Q: The target is the bacterial UPF0145 protein AYO38_00315.

Target sequence: MTVTTTGGIEGRTVSGYLGIVAGETILGVNVFKDITAGFRNIVGGRSGKYEEELRKGRDTAILELQQRAEELGAHAVVGVKIDYETVGGQMLMVTACGTAVTLS

Starting minibinder: NVKKLKKRLLDLARDFKEEFGGNNLPFLILDRLAKKFFKMVDAAEEADDDDDDEILEYMIESFIEVIERKAKRYRRENQ

Backbone model:
């Protein structure tokens, strides 16, 4: 299934609009457990690990979005927007939202 | 008090569903996020035997504030 930030797909015609679909996830579970085990969080000094977690969270949100689009019978999701929001400097909320469509 | 904050989080998720009827996608997203966060809190409590509830309380309070801010914005957009 094609998932794109563009409003359409070159060479294909949108035959139906099935509605808005979304996926969402929260990052930082391992960091959160470190804090609650009495270990101070030093996330700022581990930028490579932070970027890996961000990528995983984005991929999870997109996967959920795709699954929900498939349940509607979609061929693609267009106009996808990804949002990030921080919580207490320690966690990240990731959402992906787009329009499920059929193609002809 | 972690127990009270957890109850407030669950109440907030319920209030989103009641206020907008479960079919409003922005509030459904917030409800799903709150429930996912609640599972993370439960896992953290099981791993931490009374060590530092202040950190856990701070993180729960921070999450609630972010979710409430997002809900307020969505209400304005859906008036």
């Amino acid at each position: 299934m094609t998932v794109t930030t563009t409003g359409g797909i070159e060479g294909r015609t949108v035959s139906g609009y099935l509605g808005i679909v979304a996926g969402e996830t929260i990052l930082g579970v391992n960091v959160f457990k470190d804090i609650t085990a009495g270990f101070r969080n030093i996330v700022g000094g581990r930028s490579g690990k932070y970027e890996e977690e961000l990528r995983k969270g984005r991929d999870t949100a997109i996967l959920e979005l795709q699954q929900r689009a498939e349940e509607l019978g979609a061929h693609a999701v267009v106009g996808v927007k990804i949002d990030y929001e921080t919580v207490g400097g320690q966690m990240l909320m990731v959402t992906a939202c787009g329009t499920a469509v059929t193609l002809s | 008090n972690v127990k009270k904050l957890k109850k407030r989080l669950l109440d907030l998720a319920r209030d989103f569903k009641e206020e907008f009827g479960g079919n409003n996608l922005p509030f459904l997203i917030l409800d799903r996020l709150a429930k996912k966060f609640f599972k993370m809190v439960d896992a953290a409590e099981e791993a931490d035997d009374d060590d530092d509830d202040e950190i856990l309380e701070y993180m729960i309070e921070s999450f609630i504030e972010v979710i409430e801010r997002k809900a307020k914005r969505y209400r304005r957009e859906n008036q």

A: Every structure and mutation effect here is computed, not measured.

Q: Is the D53L/V66F mutant an improvement over the starting binder?

A: Yes, a predicted improvement, and it becomes the working design. On binder helix 3, Phe66 meets the target's Glu85, Val87 and Met93, as valine did, and its larger ring may cover them better. Position 53 makes no steady contact either way. The binder also shifts on the target, and neither mutation can take sole credit.

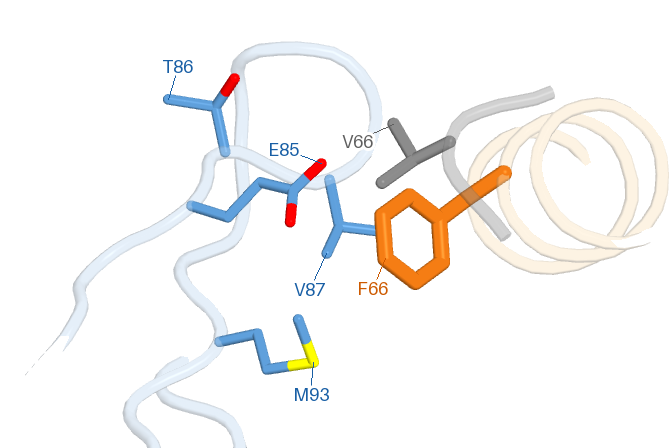
V66F with target Glu85, Val87 and Met93, showing the old side chain in gray, the new in orange and the target in blue. Each close-up shows one of several predicted models, with close polar atoms joined by dashes; the discussion ignores those that don't recur across predictions.

Q: Where does L33I/F63Y belong: stronger binder, weaker binder or no change?

A: Weaker binder, by prediction. On helix 2, Leu33 lies against the target's Glu24, Thr25, Ile26 and Met93, while isoleucine keeps only Glu24 and Ile26. On helix 3, Phe63 rests on target Ile26, whereas tyrosine just grazes Val87, Met91 and Met93. Altered branching and an added hydroxyl may fit this largely nonpolar patch poorly.

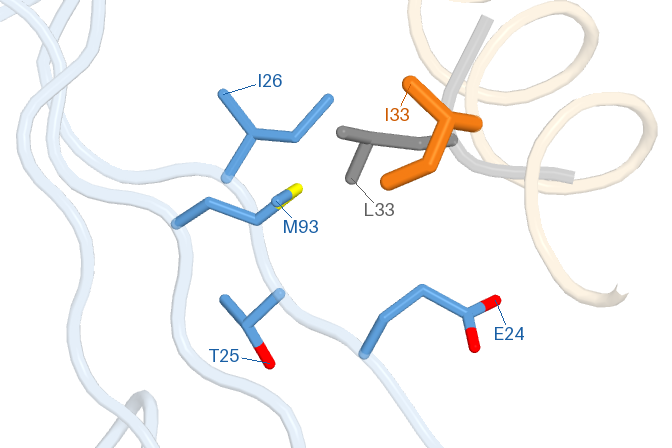
L33I with target Glu24, Thr25, Ile26 and Met93.

Q: True or false: L25I/M40K/R73K would impair recognition of the target?

A: True, predicted recognition is greatly impaired. Binder Leu25 touches target Ile20 beforehand, while Met40 and Arg73 have no steady partners. The mutant cannot be placed reliably, so contacts do not explain the loss.

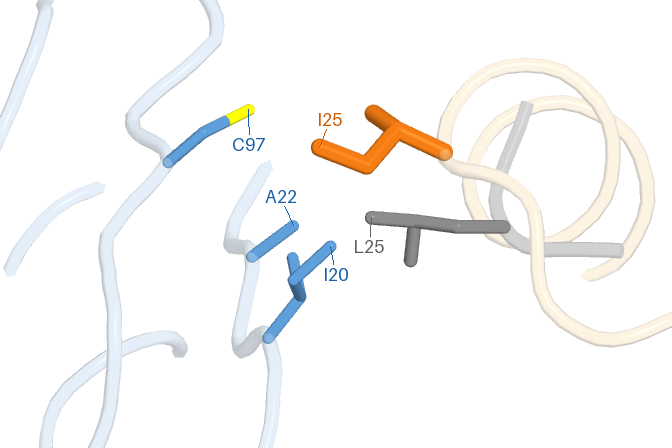
L25I with target Ile20, Ala22 and Cys97.

Q: Is R32Q/K36I/F66L an upgrade?

A: No, a large predicted downgrade, with no dependable bound structure. In the working design, helix 2's Arg32 forms a salt bridge with target Glu24, and Lys36 pairs with Glu24 and Glu64. Removing both positive charges plausibly hurts, though binder Phe66 loses its ring at the same time.

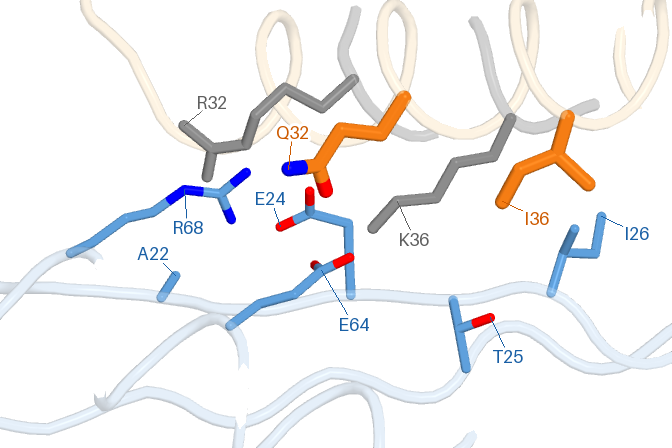
R32Q and K36I, overlaid on the working design's pose, with target Glu24, Glu64 and Arg68.

Q: How does R32N/K36R/F66W compare with the working design?

A: It is predicted to underperform badly, and its placement is uncertain. Arginine keeps the charge at 36, but asparagine cannot replace Arg32's salt bridge to target Glu24, and tryptophan may be too bulky against Val87 and Met93. Any of the three could contribute.

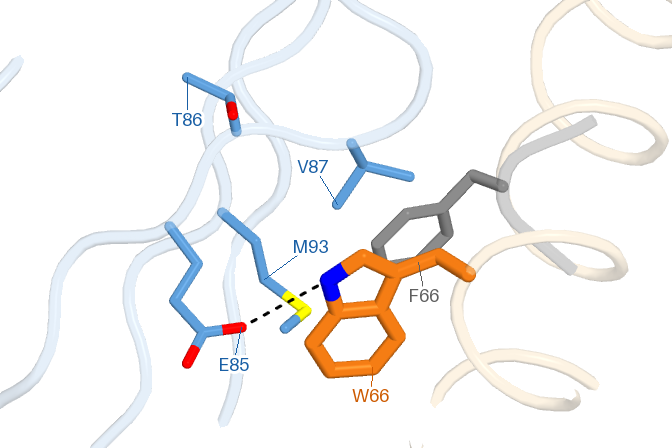
F66W with target Glu85, Val87 and Met93.

Q: For binding, is M40K/Y58H/M59E an upgrade or a downgrade?

A: A predicted upgrade, and it is carried forward. On helix 3, Glu59 keeps methionine's packing against target Val29 and Met91, adds Gly28 and hydrogen-bonds to Val29's backbone. Binder His58 trades tyrosine's hydrogen bond to the target's Gly88 backbone for one to Gln90. These polar links may anchor the helix better. Position 40 still has no steady contact.

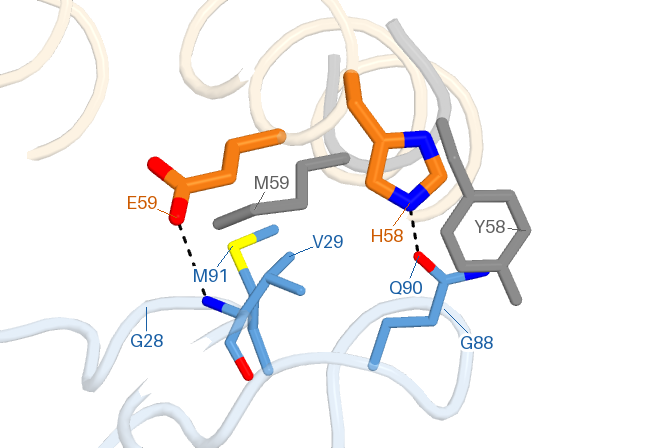
M59E and Y58H with target Val29, Gly88, Gln90 and Met91.

Q: Does D11R/S62L improve on the working design?

A: Yes, modelled binding improves, and both mutations stay. Binder Ser62 only brushes the target, while leucine settles against its Gln90 and Met91, perhaps filling a gap with nonpolar surface. Position 11, on helix 1, has no steady contact before or after, though its charge reversal could matter too.

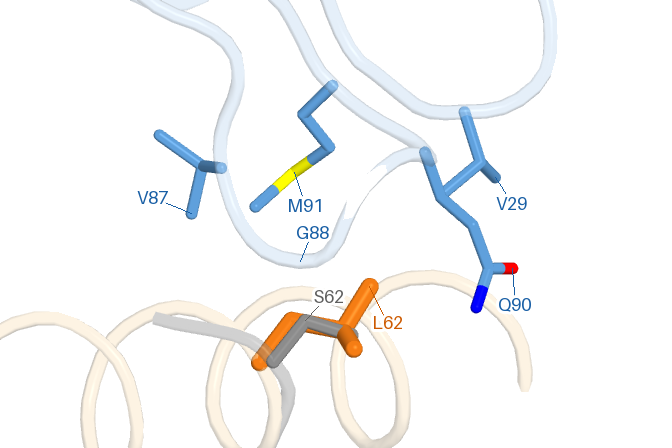
S62L with target Val87, Gln90 and Met91.

Q: How would you sort L25A/I29V/L33P: stronger, weaker or unchanged?

A: A much weaker binder, as computed. Along helix 2, Ala25 loses leucine's already faint contacts, and binder Val29 only skims target Glu24, where isoleucine packed. Pro33 reduces leucine's broad contact to a light touch on target Glu24 and Ile26. Smaller side chains probably loosen the fit, and proline may also distort the helix.

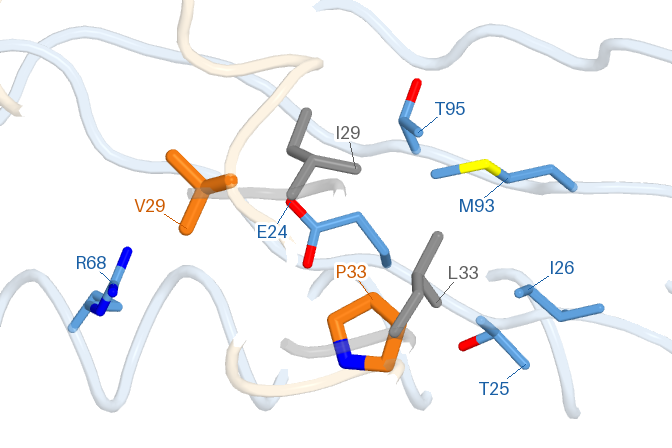
L33P and I29V with target Glu24, Ile26, Met93 and Thr95.

Q: True or false: K4A/F38A/A43K would impair recognition?

A: False; predicted recognition improves, and this becomes the working design. None of these positions, on helices 1 and 2, steadily touches the target before or after. Binder Ile29 gains contact with target Thr95, so the effect may be indirect, but its cause is unclear.

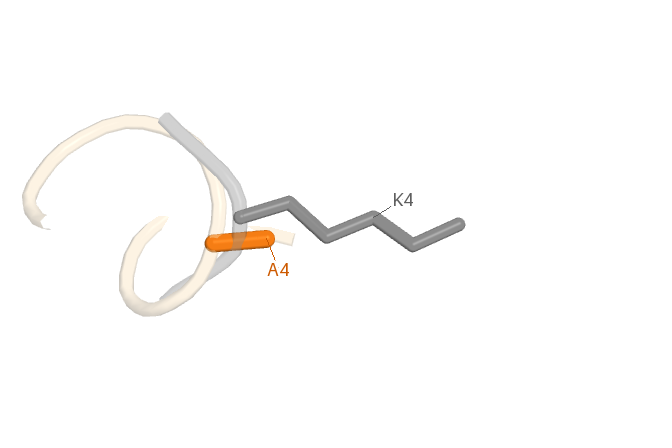
K4A, with no target residue near enough to draw.

Q: Is E59Y/F63V an upgrade?

A: No, a steep predicted downgrade that leaves the binding mode unresolved. It removes both the Glu59 carboxylate that bonds to the target's Val29 backbone and the Phe63 ring that reaches target Ile26. Either loss could unseat helix 3.

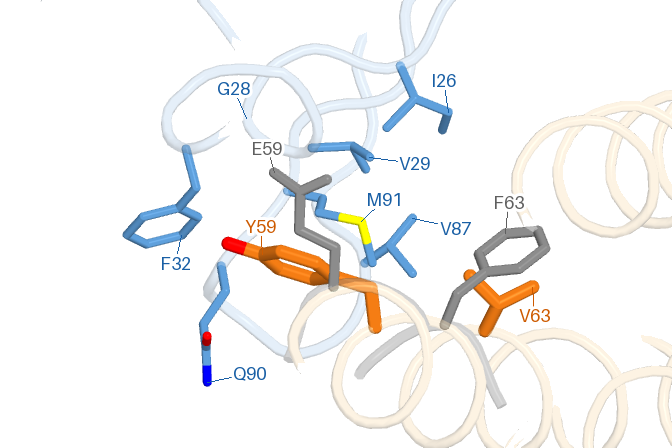
E59Y and F63V with target Ile26, Val29 and Met91.

Q: How does R32Y/H58N measure up against the working design?

A: It is expected to underperform by a wide margin. Binder Tyr32 still lies against target Glu24 and Arg68, but lacks arginine's salt bridge. Asn58 loses histidine's hydrogen bond and scarcely reaches target Gln90. Those polar links seem valuable, since neither removing the like charge near Arg68 nor a new salt bridge from binder Lys36 to Glu24 compensates.

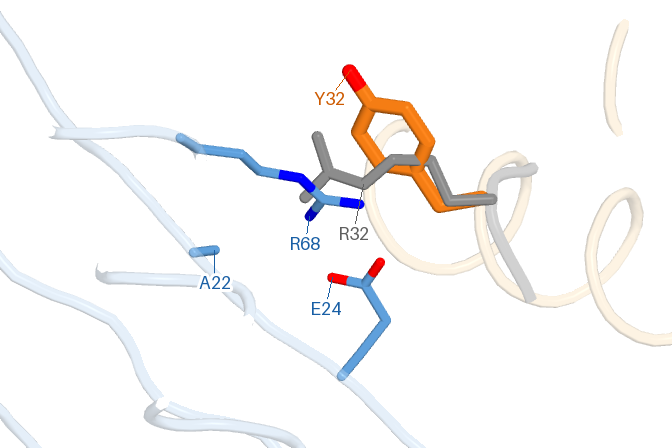
R32Y with target Ala22, Glu24 and Arg68.

Q: Is L25I/I64M an improvement?

A: No, it is predicted to be on par, and is not kept. Binder position 25 moves its contact from target Ala22 to Ile20, one nonpolar partner for another, while 64 has no steady contact either way. L25I and M40K have now each been tolerated, which casts suspicion on R73K in the earlier triple mutant, although the backgrounds differ.

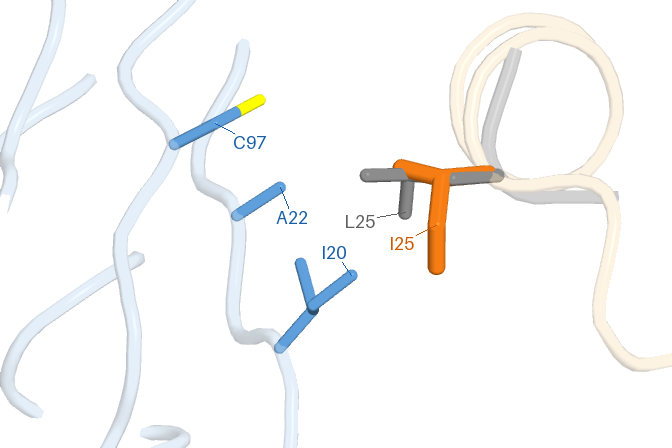
L25I beside target Ile20, Ala22 and Cys97.

Q: Which bin fits R32Y/H58S/E59S: stronger, weaker or no change?

A: Far weaker in the prediction, with no trustworthy placement. Tyrosine again removes the charge facing target Glu24, and the serines may be too short to keep the hydrogen bonds to target Gln90 and Val29.

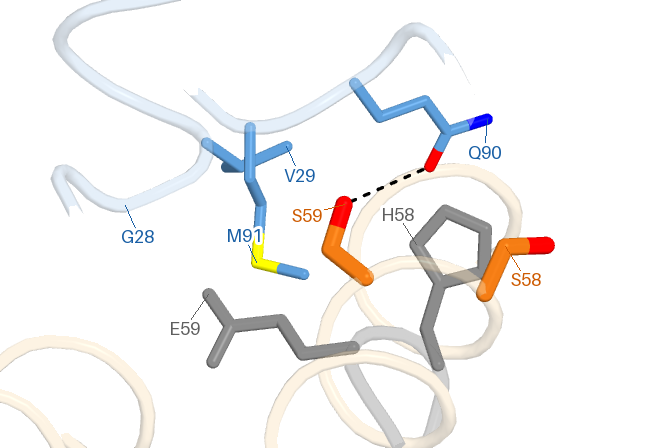
E59S and H58S with target Val29, Gln90 and Met91.

Q: True or false: L33A/F66Y would impair recognition?

A: True, modelled recognition suffers. Binder Ala33 retains only target Ile26, giving up leucine's contacts with Glu24, Thr25 and Met93. Tyr66 keeps phenylalanine's packing and adds a hydrogen bond to target Glu85, so the lost leucine is the likelier cause.

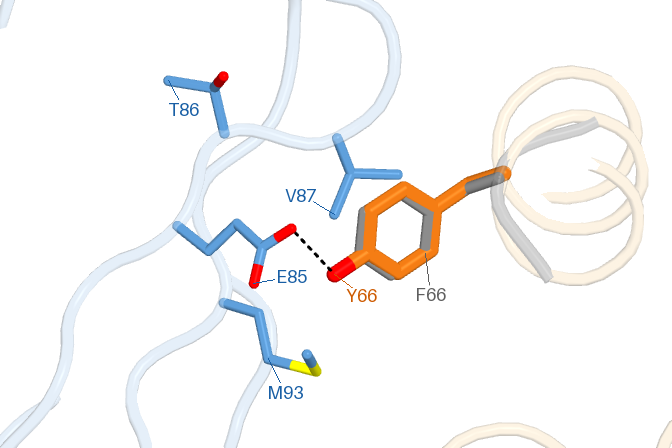
F66Y with target Glu85, Val87 and Met93.

Q: Is L30A/E59L/K70D an upgrade or a downgrade for binding?

A: A large predicted downgrade. Binder Leu59 keeps target Met91 but loses glutamate's packing and hydrogen bond at Val29. Asp70 gives up lysine's salt bridge to target Glu85 and might repel that acid. Ala30 loses leucine's slight touch on target Met93.

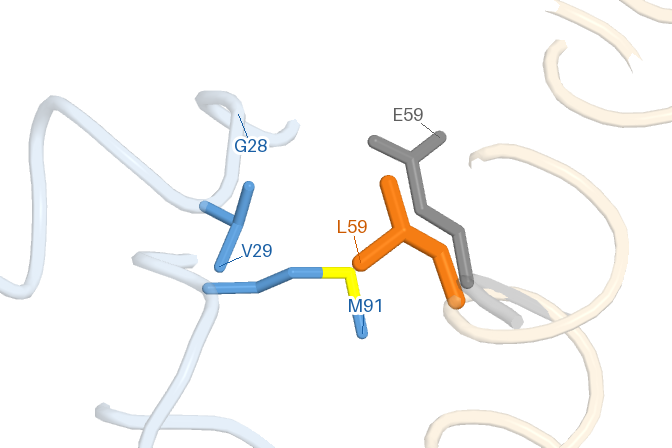
E59L with target Gly28, Val29 and Met91.

Q: How does L30R/E59F fare against the working design?

A: It is predicted to fall far short. Binder Phe59 lies against the target's Gly28, Val29, Phe32 and Met91, but cannot make glutamate's backbone hydrogen bond. Arg30 loses the faint contact with target Met93, and its charge may disturb the binder's own packing. Every mutant replacing Glu59 fares much worse, suggesting that its bond matters, though none changes it alone.

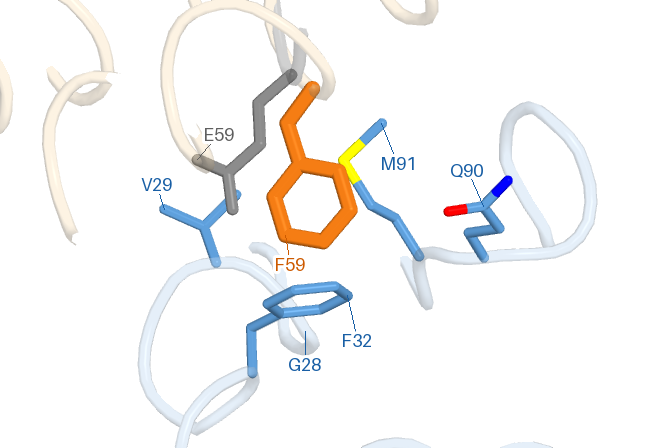
E59F with target Gly28, Val29, Phe32 and Met91.

Q: Which design comes out best overall?

A: The one carrying K4A/D11R/F38A/M40K/A43K/D53L/Y58H/M59E/S62L/V66F, which is predicted to bind far better than the start.

Final sequence: NVKALKKRLLRLARDFKEEFGGNNLPFLILDRLAKKFAKKVDKAEEADDDDDLEILEHEIELFIEFIERKAKRYRRENQ

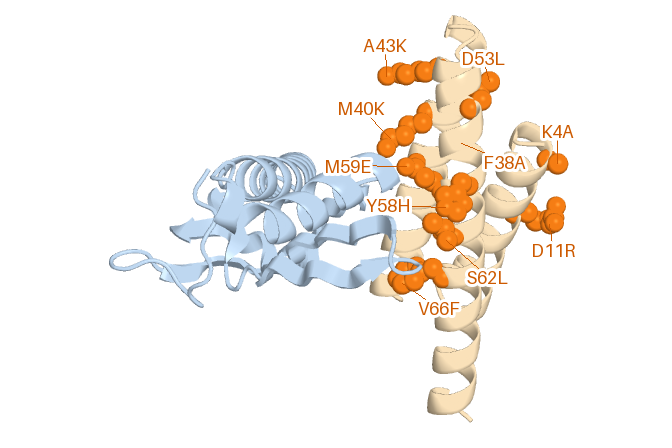
The final complex, with the target pale blue, the binder pale orange and side chains that differ from the start as orange spheres.

Q: What does this target want from a binder?

A: The predictions favor two helices laying nonpolar side chains across the target's strands. Helix 2 supplies Ile29, Leu33 and Phe37, and helix 3 supplies Leu62, Phe63 and Phe66, together covering the target's Ala22, Ile26, Val87, Met91 and Met93. Binder position 25 appears to accept leucine or isoleucine.

Around that patch, they favor positive charges at binder Arg32, Lys36 and Lys70, facing target Glu24, Glu64 and Glu85 respectively. They also favor hydrogen bonds from binder His58 to target Gln90 and from Glu59 to the target's Val29 backbone.

They argue against shrinking Leu33 or putting proline there, replacing Phe63, removing those positive charges, and trading the hydrogen bonds for nonpolar bulk. Because the mutations come in groups, each single-position preference remains an inference.